Scientist: The target is a DUF4911 domain-containing protein from Oxalobacteraceae: MHAFFHTRSAQSQHRARPPRPRACLMQLTVDSHAVTALRALVMRTCGDAMEFMRVEACDHGARVRVWLCVSRALAVQVMEAVMRALPGAEFGRLTPLAVRGAA

The starting binder is a nanobody of 121 residues: EVQLVESGGGLVQPGGSLTLSCAASGSNFRNNNMAWYRQAPGKKRELVAGIYGEQLLTYMDSVKGRFTISRDNAKNSVYLQMNSLRAEDTAVYYCTAPEPIGNAHDSKMYWGQGTLVTVSS

In silico complex, binder last:
């Protein structure tokens, strides 16, 4: 899935460069039938700011484990949105990541 | 291995208060994510409140302003202060923690046995 890169960067001519957010790896698990709803919710919440999302089936296909790499603030926003919309979700470890270079 | 023991549940009238406690052993508690889930009969288990890392707190919308999660690292304990209780808060409450640091492959969560909270007139 390609993120759209089309920019609103014309507004950044001042010193308004955003702070570099520290990335977190957030794990969550949902029922397989909730994956489409989860993906839509993540995309609405994060948009271009998500670095990646990885999805893996588990429990013989009954559930899906998801890893999101996003800023800490976005991880909180995703958790809150998921708690509201997908009450059966389980939230695993939230791991701060070292700042990876431009990779 | 992590062991989690909940306590503090009981029967309370609407508008009342309870404090749930969860004592943890077998883990370095300072940097763990700790959370409270609840499950009412016939419903899915849902996250109520969580502490992630040292200070990141989250709450479900329906409990914001009424419930407060806190941690005492010296006692390896997490607490849920529940105020202004409503009938809809009736559930078994479970304490959770993730697999200890050092097992990065695994997404396993540890669960306590649960403590029943009943809010009834």
């Amino acid at each position: 899935m390609h993120a759209f890169f089309h920019t609103r960067s014309a507004q950044s001519q001042h010193r308004a460069r955003p702070p570099r957010p520290r990335a977190c790896l957030m794990q969550l698990t949902v029922d397989s039938h909730a994956v489409t709803a989860l993906r839509a919710l993540v995309m609405r919440t994060c948009g271009d700011a998500m670095e990646f999302m990885r999805v893996e089936a588990c429990d013989h296909g009954a559930r899906v484990r998801v890893w999101l790499c996003v800023s800490r603030a976005l991880a909180v926003q995703v958790m809150e949105a998921v708690m509201r919309a997908l009450p059966g979700a389980e939230f695993g470890r939230l791991t701060p990541l070292a700042v990876r270079g431009a990779a | 291995e992590v062991q989690l023991v909940e306590s503090g549940g009981g029967l309370v009238q609407p508008g009342g208060s309870l404090t749930l406690s969860c004592a943890a052993s077998g883990s370095n508690f300072r940097n763990n994510n700790m959370a409270w889930y609840r499950q009412a009969p016939g419903k899915k288990r849902e996250l109520v409140a969580g502490i992630y890392g040292e200070q990141l707190l989250t709450y479900m919308d329906s409990v914001k302003g009424r419930f407060t999660i806190s941690r005492d690292n010296a006692k390896n304990s997490v607490y849920l202060q529940m105020n202004s209780l409503r009938a809809e808060d009736t559930a078994v409450y479970y304490c959770t923690a993730p697999e200890p640091i050092g097992n990065a492959h695994d997404s396993k969560m540890y669960w306590g046995q649960g403590t029943l909270v009943t809010v009834s007139s």

How does it sit on the target?

Colleague: All the structures and outcomes here are model predictions, not experimental results. Numbering is sequential along each chain and follows no antibody scheme.

The binder covers a target strand and a helix, using both its framework and its CDR loops. Along the strand, binder Y37 hydrogen-bonds to the backbone of target F91, binder R45 pairs with target E90, and CDR3 lies against target G92 and R93. Binder L47, Y52 and L56 cover a largely nonpolar patch that includes target V76, M79, M83, F91 and L94. Binder K44, D61 and K64 form salt bridges with target D31, R84 and E80, respectively.

Scientist: With that design as the running best, what is the expected outcome of P100W?

Colleague: Binding is likely comparable, so the running best stays. In CDR3, proline only grazes target R93, and the much larger tryptophan does no more. Binder E99 loses its backbone hydrogen bond to target R93, and binder S107 its packing against target R65, at no evident net cost.

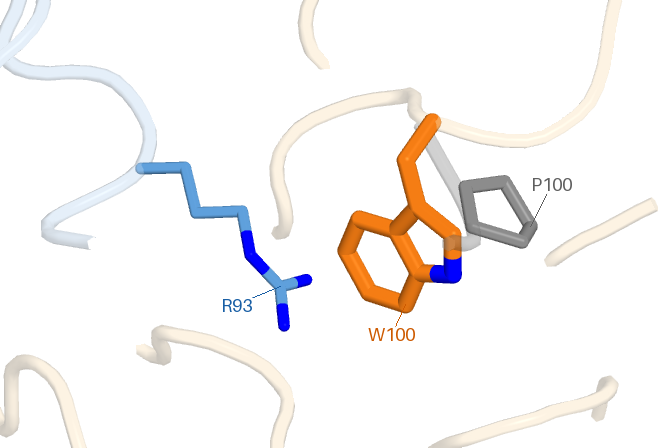
P100W beside target R93, with the old side chain gray, the new one orange and the target's residues blue. Dashes in these pictures mark polar contacts in a single prediction; the discussion ignores those that don't recur across predictions.

Scientist: Would T58Y hurt how the binder sticks?

Colleague: Yes, it's predicted to hurt. This CDR2 threonine lightly brushes M79, E80 and M83 on the target helix, and the tyrosine variant cannot be placed reliably. The ring may be too large for the space.

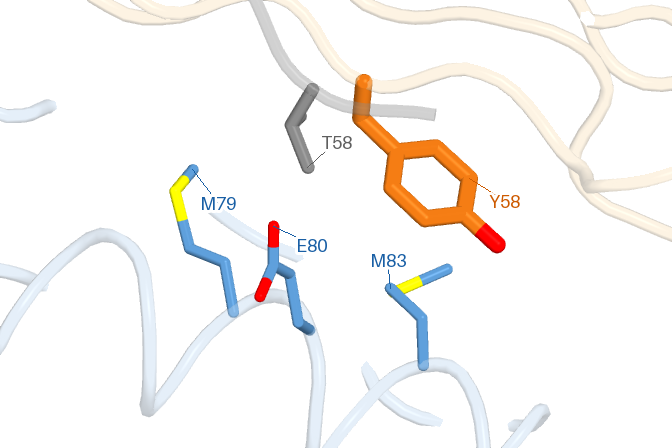
T58Y with target M79, E80 and M83.

Scientist: Is the interaction likely to be reinforced by Y52I?

Colleague: No, likely undermined. The CDR2 tyrosine rests against target M79 and L94, while isoleucine leaves the pose uncertain. Being hydrophobic is apparently not enough here, and the ring's reach and flat face may matter.

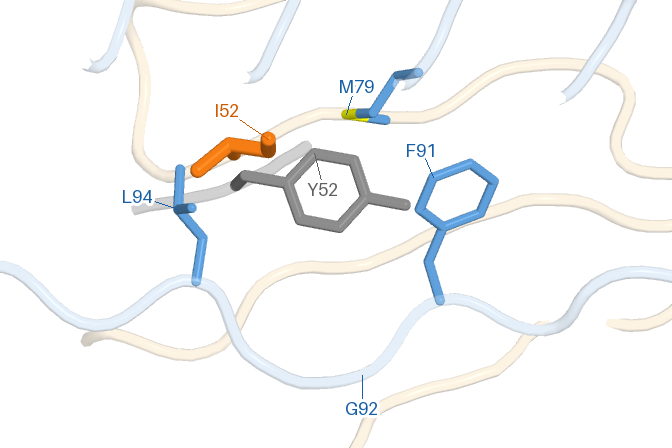
Y52I with target M79, F91, G92 and L94.

Scientist: Does M109S make a stronger binder, a weaker one, or no change?

Colleague: A far weaker one, by prediction. The CDR3 methionine lies over target G92, and with serine no dependable pose emerges. Glycine leaves the strand's surface open, and a long, flexible side chain may cover it in a way serine cannot.

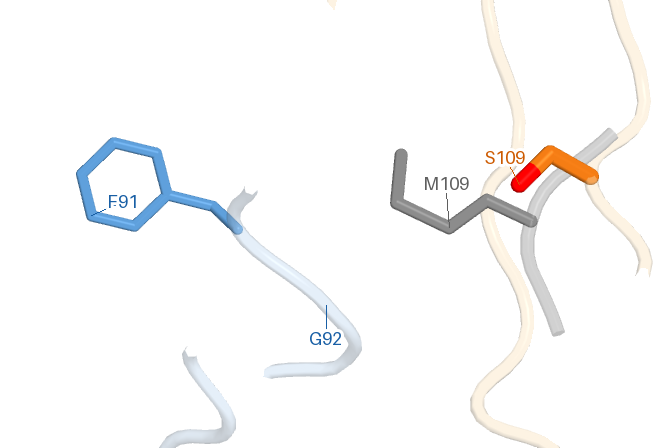
M109S with target F91 and G92.

Scientist: Does H105F do anything to binding at all?

Colleague: Yes, it's predicted to strengthen it, and this becomes the running best. The CDR3 histidine has no lasting contact, whereas phenylalanine nestles against target L25, F52, R54 and W67. A nonpolar ring suits these mostly hydrophobic neighbours, which plausibly outweighs the lost packing of binder S107 against target R65.

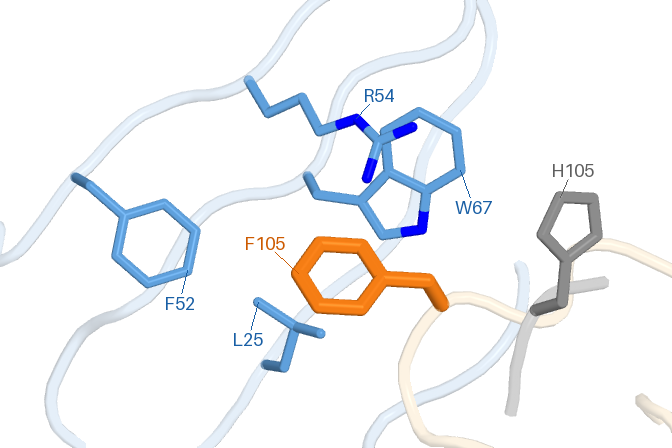
H105F with target L25, F52, R54 and W67.

Scientist: Would P98S count as an affinity-maturing substitution?

Colleague: Yes, predicted affinity rises, and it is carried forward. Both residues lie against target G92 and R93 from CDR3, but serine also hydrogen-bonds to the G92 backbone and, through its own backbone, to R93. Proline has neither a hydroxyl nor a backbone NH, so serine probably suits the strand better.

The surroundings adjust too. Binder N33, P100 and S107 settle against target R93, while binder E99 loses its bond to that residue. Packing is also lost between binder S107 and target Q27, and between binder M109 and target G92.

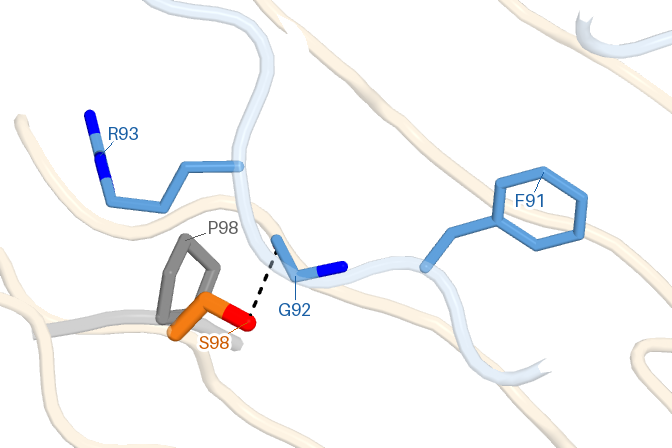
P98S with target F91, G92 and R93.

Scientist: How should N33D compare with the running best?

Colleague: Binding is likely improved, and the substitution is kept. This CDR1 residue leans on target R93 either way, but aspartate adds a hydrogen bond to the backbone of target L94. It is nearly the same size as asparagine, and its negative charge may also be welcome beside the arginine.

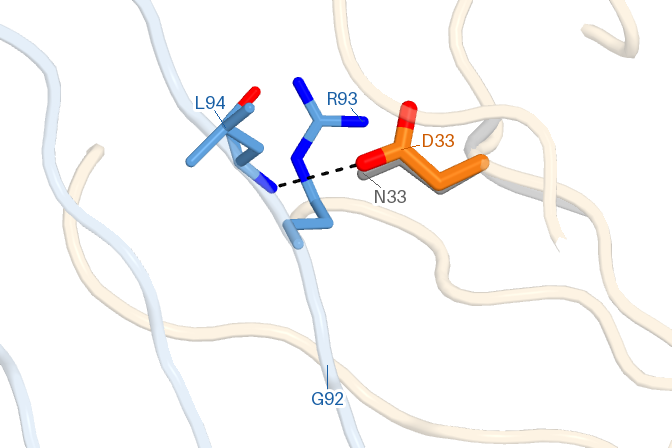
N33D with target G92, R93 and L94.

Scientist: Would S98E hurt the binder's hold?

Colleague: Yes, it's predicted to hurt badly. Serine fits against target G92 and bonds to its backbone, while the glutamate variant has no trustworthy placement. A longer, charged side chain is probably hard to accommodate so close to the strand.

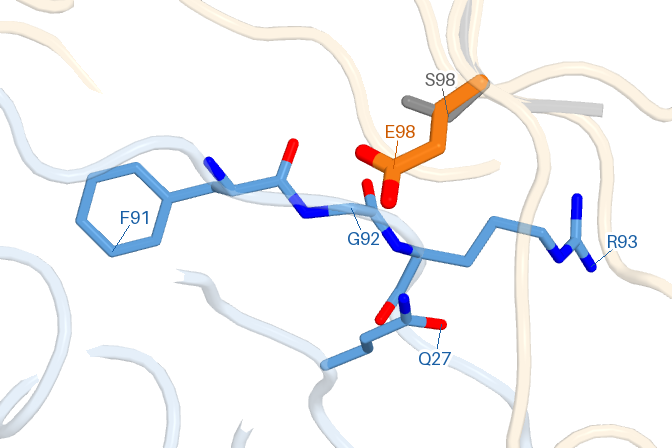
S98E laid onto the earlier pose, with target Q27, F91, G92 and R93.

Scientist: Is T58R likely to reinforce the interaction?

Colleague: No, it likely undermines it severely. Threonine's light touch on target M79, E80 and M83 gives way to a shifted pose, in which arginine merely skims target A40 and binder K44 loses its salt bridge with target D31. Like tyrosine, arginine may be too big for this spot, even with an acidic residue nearby.

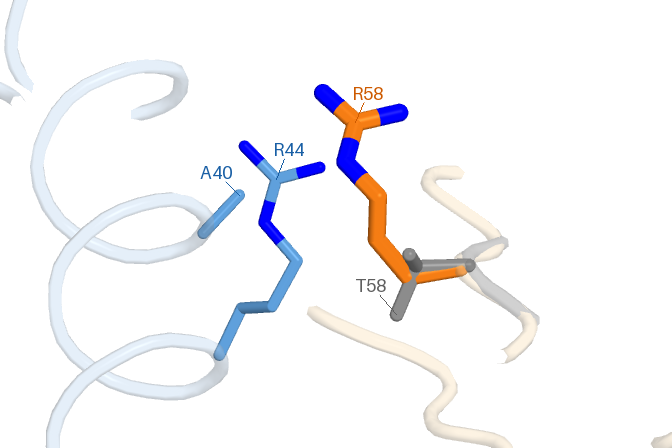
T58R with target A40 and R44, the old binder laid onto the new pose.

Scientist: Where does Q55D fall: stronger, weaker or unchanged?

Colleague: About unchanged in predicted binding, so the running best keeps glutamine. That CDR2 residue hardly meets target R72, whereas aspartate forms a salt bridge with it. The new contact brings no clear benefit, perhaps because pairing the charges only repays the cost of taking water away from them.

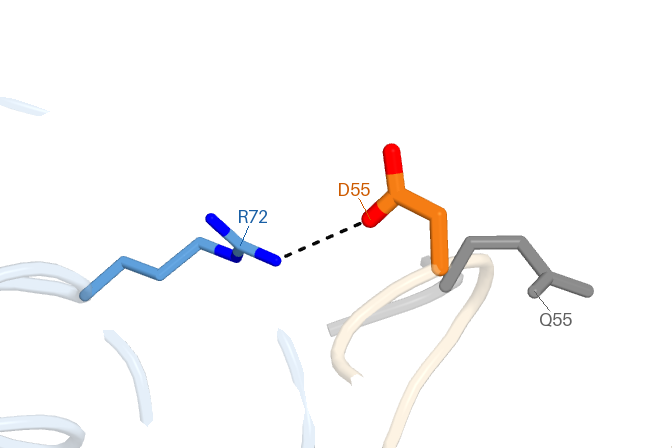
Q55D with target R72.

Scientist: Does D33E have any effect on binding?

Colleague: Yes, it's expected to weaken it greatly. Aspartate sits against target R93 and bonds to the backbone of target L94, but glutamate yields no convincing pose. Since the charge is the same, the extra methylene probably spoils the geometry.

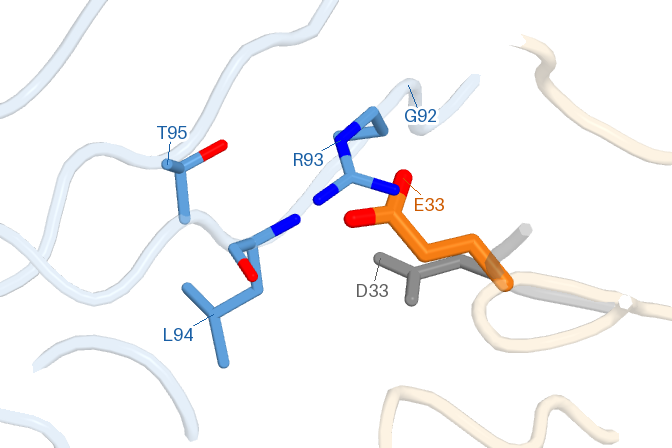
D33E laid onto the earlier pose, with target G92, R93, L94 and T95.

Scientist: Would S98W mature affinity?

Colleague: No, it sharply erodes predicted affinity. Tryptophan spreads across target Q27, F91, G92 and R93, and bonds to the backbone of F91 in place of G92. Elsewhere, binder N31 and F105 lose their backbone hydrogen bonds to target R93 and W67, respectively, and binder W111 comes off target E90. As with glutamate, size looks like the trouble: a bulky residue can gain contacts while displacing others.

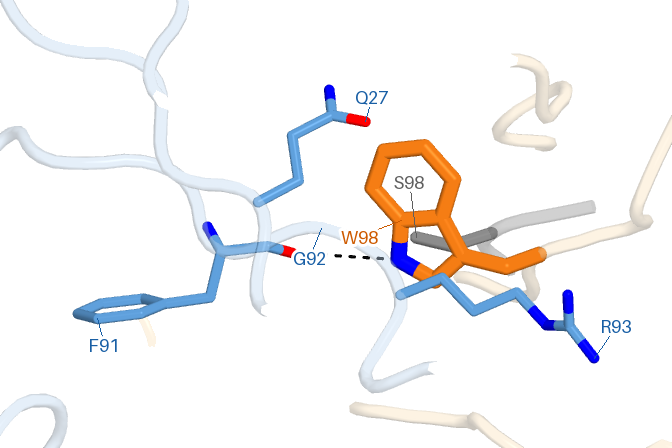
S98W with target Q27, F91, G92 and R93.

Scientist: What is expected of the trial with L56E?

Colleague: Binding is likely much impaired relative to the running best. The CDR2 leucine rests on V76 of the target helix, and with glutamate the pose is unresolved. A carboxylate is presumably a poor partner for valine, despite target R72 nearby.

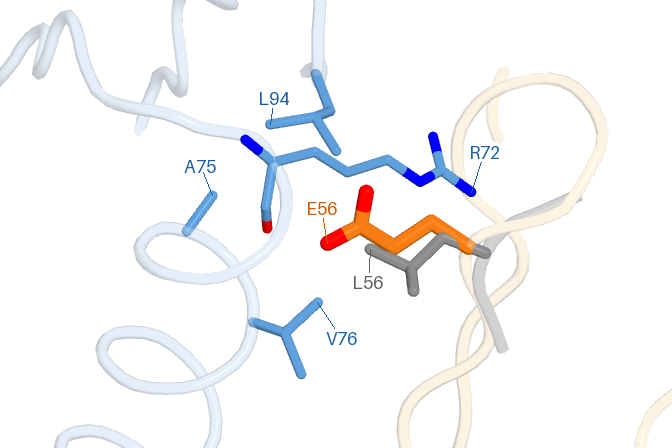
L56E laid onto the earlier pose, with target R72, A75, V76 and L94.

Scientist: Would M109F hurt how it sticks?

Colleague: Yes, it's predicted to hurt a great deal. In the running best, methionine only brushes target E90, F91 and G92, and phenylalanine just grazes F91. Such faint contacts don't explain so large a loss. Together with serine, though, this hints that both length and flexibility matter.

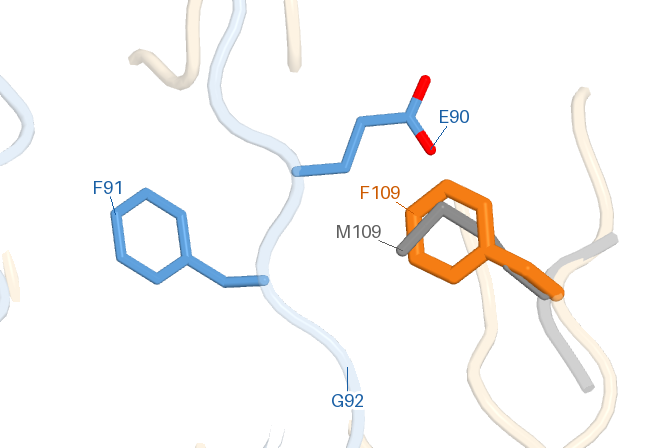
M109F with target E90, F91 and G92.

Scientist: Is the interaction likely to be reinforced by T58I?

Colleague: Yes, likely reinforced, and it joins the running best. Where threonine scarcely reaches the helix, isoleucine packs against target V76, M79 and M83. It keeps threonine's branched shape but replaces the hydroxyl with hydrocarbon, which seems to suit this nonpolar patch without the bulk of tyrosine or arginine.

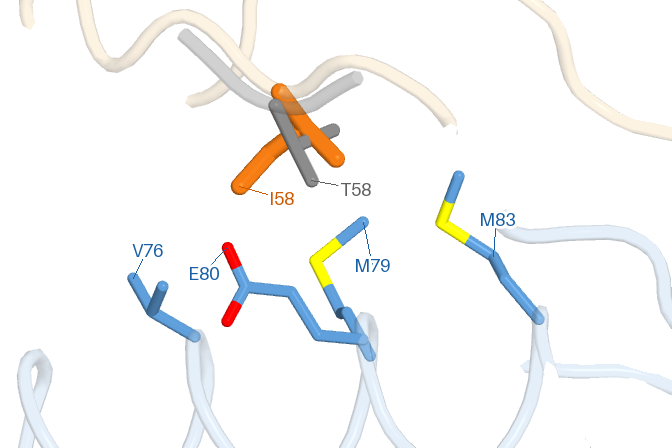
T58I with target V76, M79, E80 and M83.

Scientist: How would you sort Y52G: stronger, weaker or no change?

Colleague: Much weaker, as modelled. Tyrosine now covers target M79, F91 and L94, and glycine keeps no stable contact. Binder L56 moves from target V76 to L94, and binder E54 gains a backbone hydrogen bond to target R72. Meanwhile, binder S98 and S107 lose hydrogen bonds to target G92 and Q27, respectively. Alongside the isoleucine trial, this suggests that the ring helps seat the binder between helix and strand.

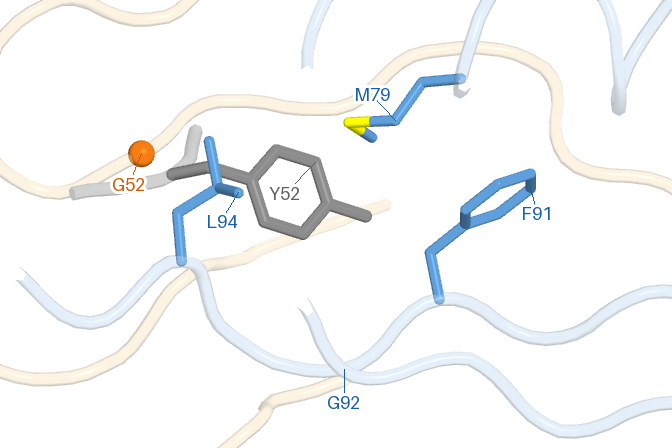
Y52G with target M79, F91, G92 and L94.

Scientist: Does D33I change binding at all?

Colleague: Yes, predicted binding drops steeply. Aspartate's contacts with target R93 and L94 disappear, and isoleucine only skims target F91 and G92. Binder K44 and R45 lose contacts with the target loop at P87 and G88, and binder Y52 trades packing against target F91 for a bond to the G92 backbone. New packing of binder E46 against target P87, and of binder D61 against target R84, apparently doesn't compensate. The position seems to need a short, polar side chain.

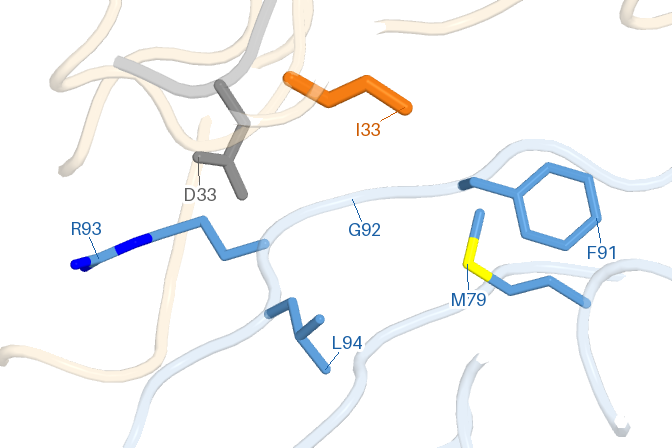
D33I with target M79, F91, G92, R93 and L94.

Scientist: Would L56F be an affinity-maturing substitution?

Colleague: No, computed affinity falls a long way. Leucine lies against target R72 and V76, while phenylalanine finds no consistent partner and the binder moves. Binder I58 leaves target V76, and binder K44 and R45 again lose contacts with target P87 and G88. Given the glutamate result, the site probably needs leucine's shape as well as its nonpolar character.

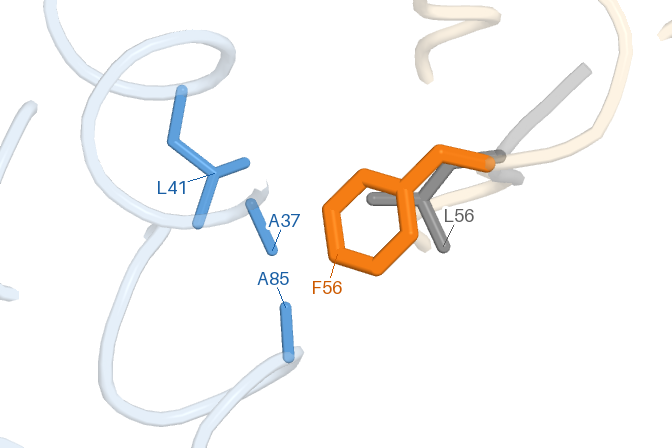
L56F with target A37, L41 and A85, the old binder laid onto the new pose.

Scientist: Which design ranks best overall?

Colleague: The one carrying N33D, T58I, P98S and H105F. It is predicted to bind far better than the start, and its interface is modelled with confidence. Its sequence is: EVQLVESGGGLVQPGGSLTLSCAASGSNFRNNDMAWYRQAPGKKRELVAGIYGEQLLIYMDSVKGRFTISRDNAKNSVYLQMNSLRAEDTAVYYCTASEPIGNAFDSKMYWGQGTLVTVSS

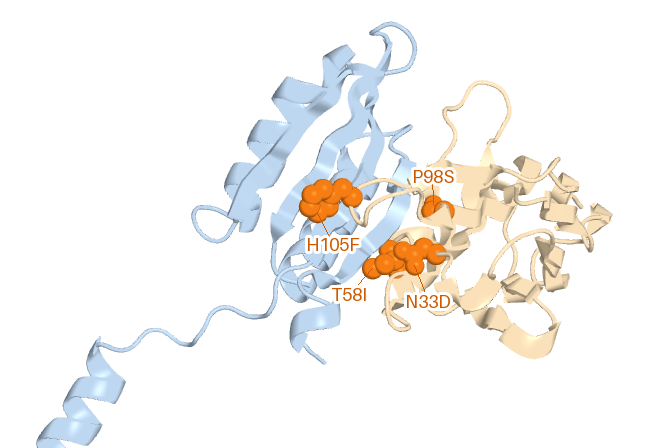
The whole final complex, with the target pale blue, the binder pale orange and the side chains that differ from the start as orange spheres.

Scientist: What does this target want from a binder?

Colleague: Along the target strand from F91 to L94, the predictions favor short polar side chains that bond to the backbone: aspartate at binder position 33 and serine at 98. Against the helix, they favor closely fitted hydrophobic packing, with tyrosine at 52, leucine at 56 and isoleucine at 58. They also prefer phenylalanine at 105, beside target L25 and W67, and methionine at 109, for less clear reasons. Binder framework residues Y37, K44, R45, L47, D61 and K64 support the interface, though no trial varies them.

The predictions argue against large side chains at 98, a longer or nonpolar one at 33, tyrosine or arginine at 58, glutamate or phenylalanine at 56, losing the ring at 52, and serine or phenylalanine at 109. An added salt bridge or a broader contact is not enough in itself. What they favor is a side chain whose size and chemistry fit its site while leaving the binder seated on both strand and helix.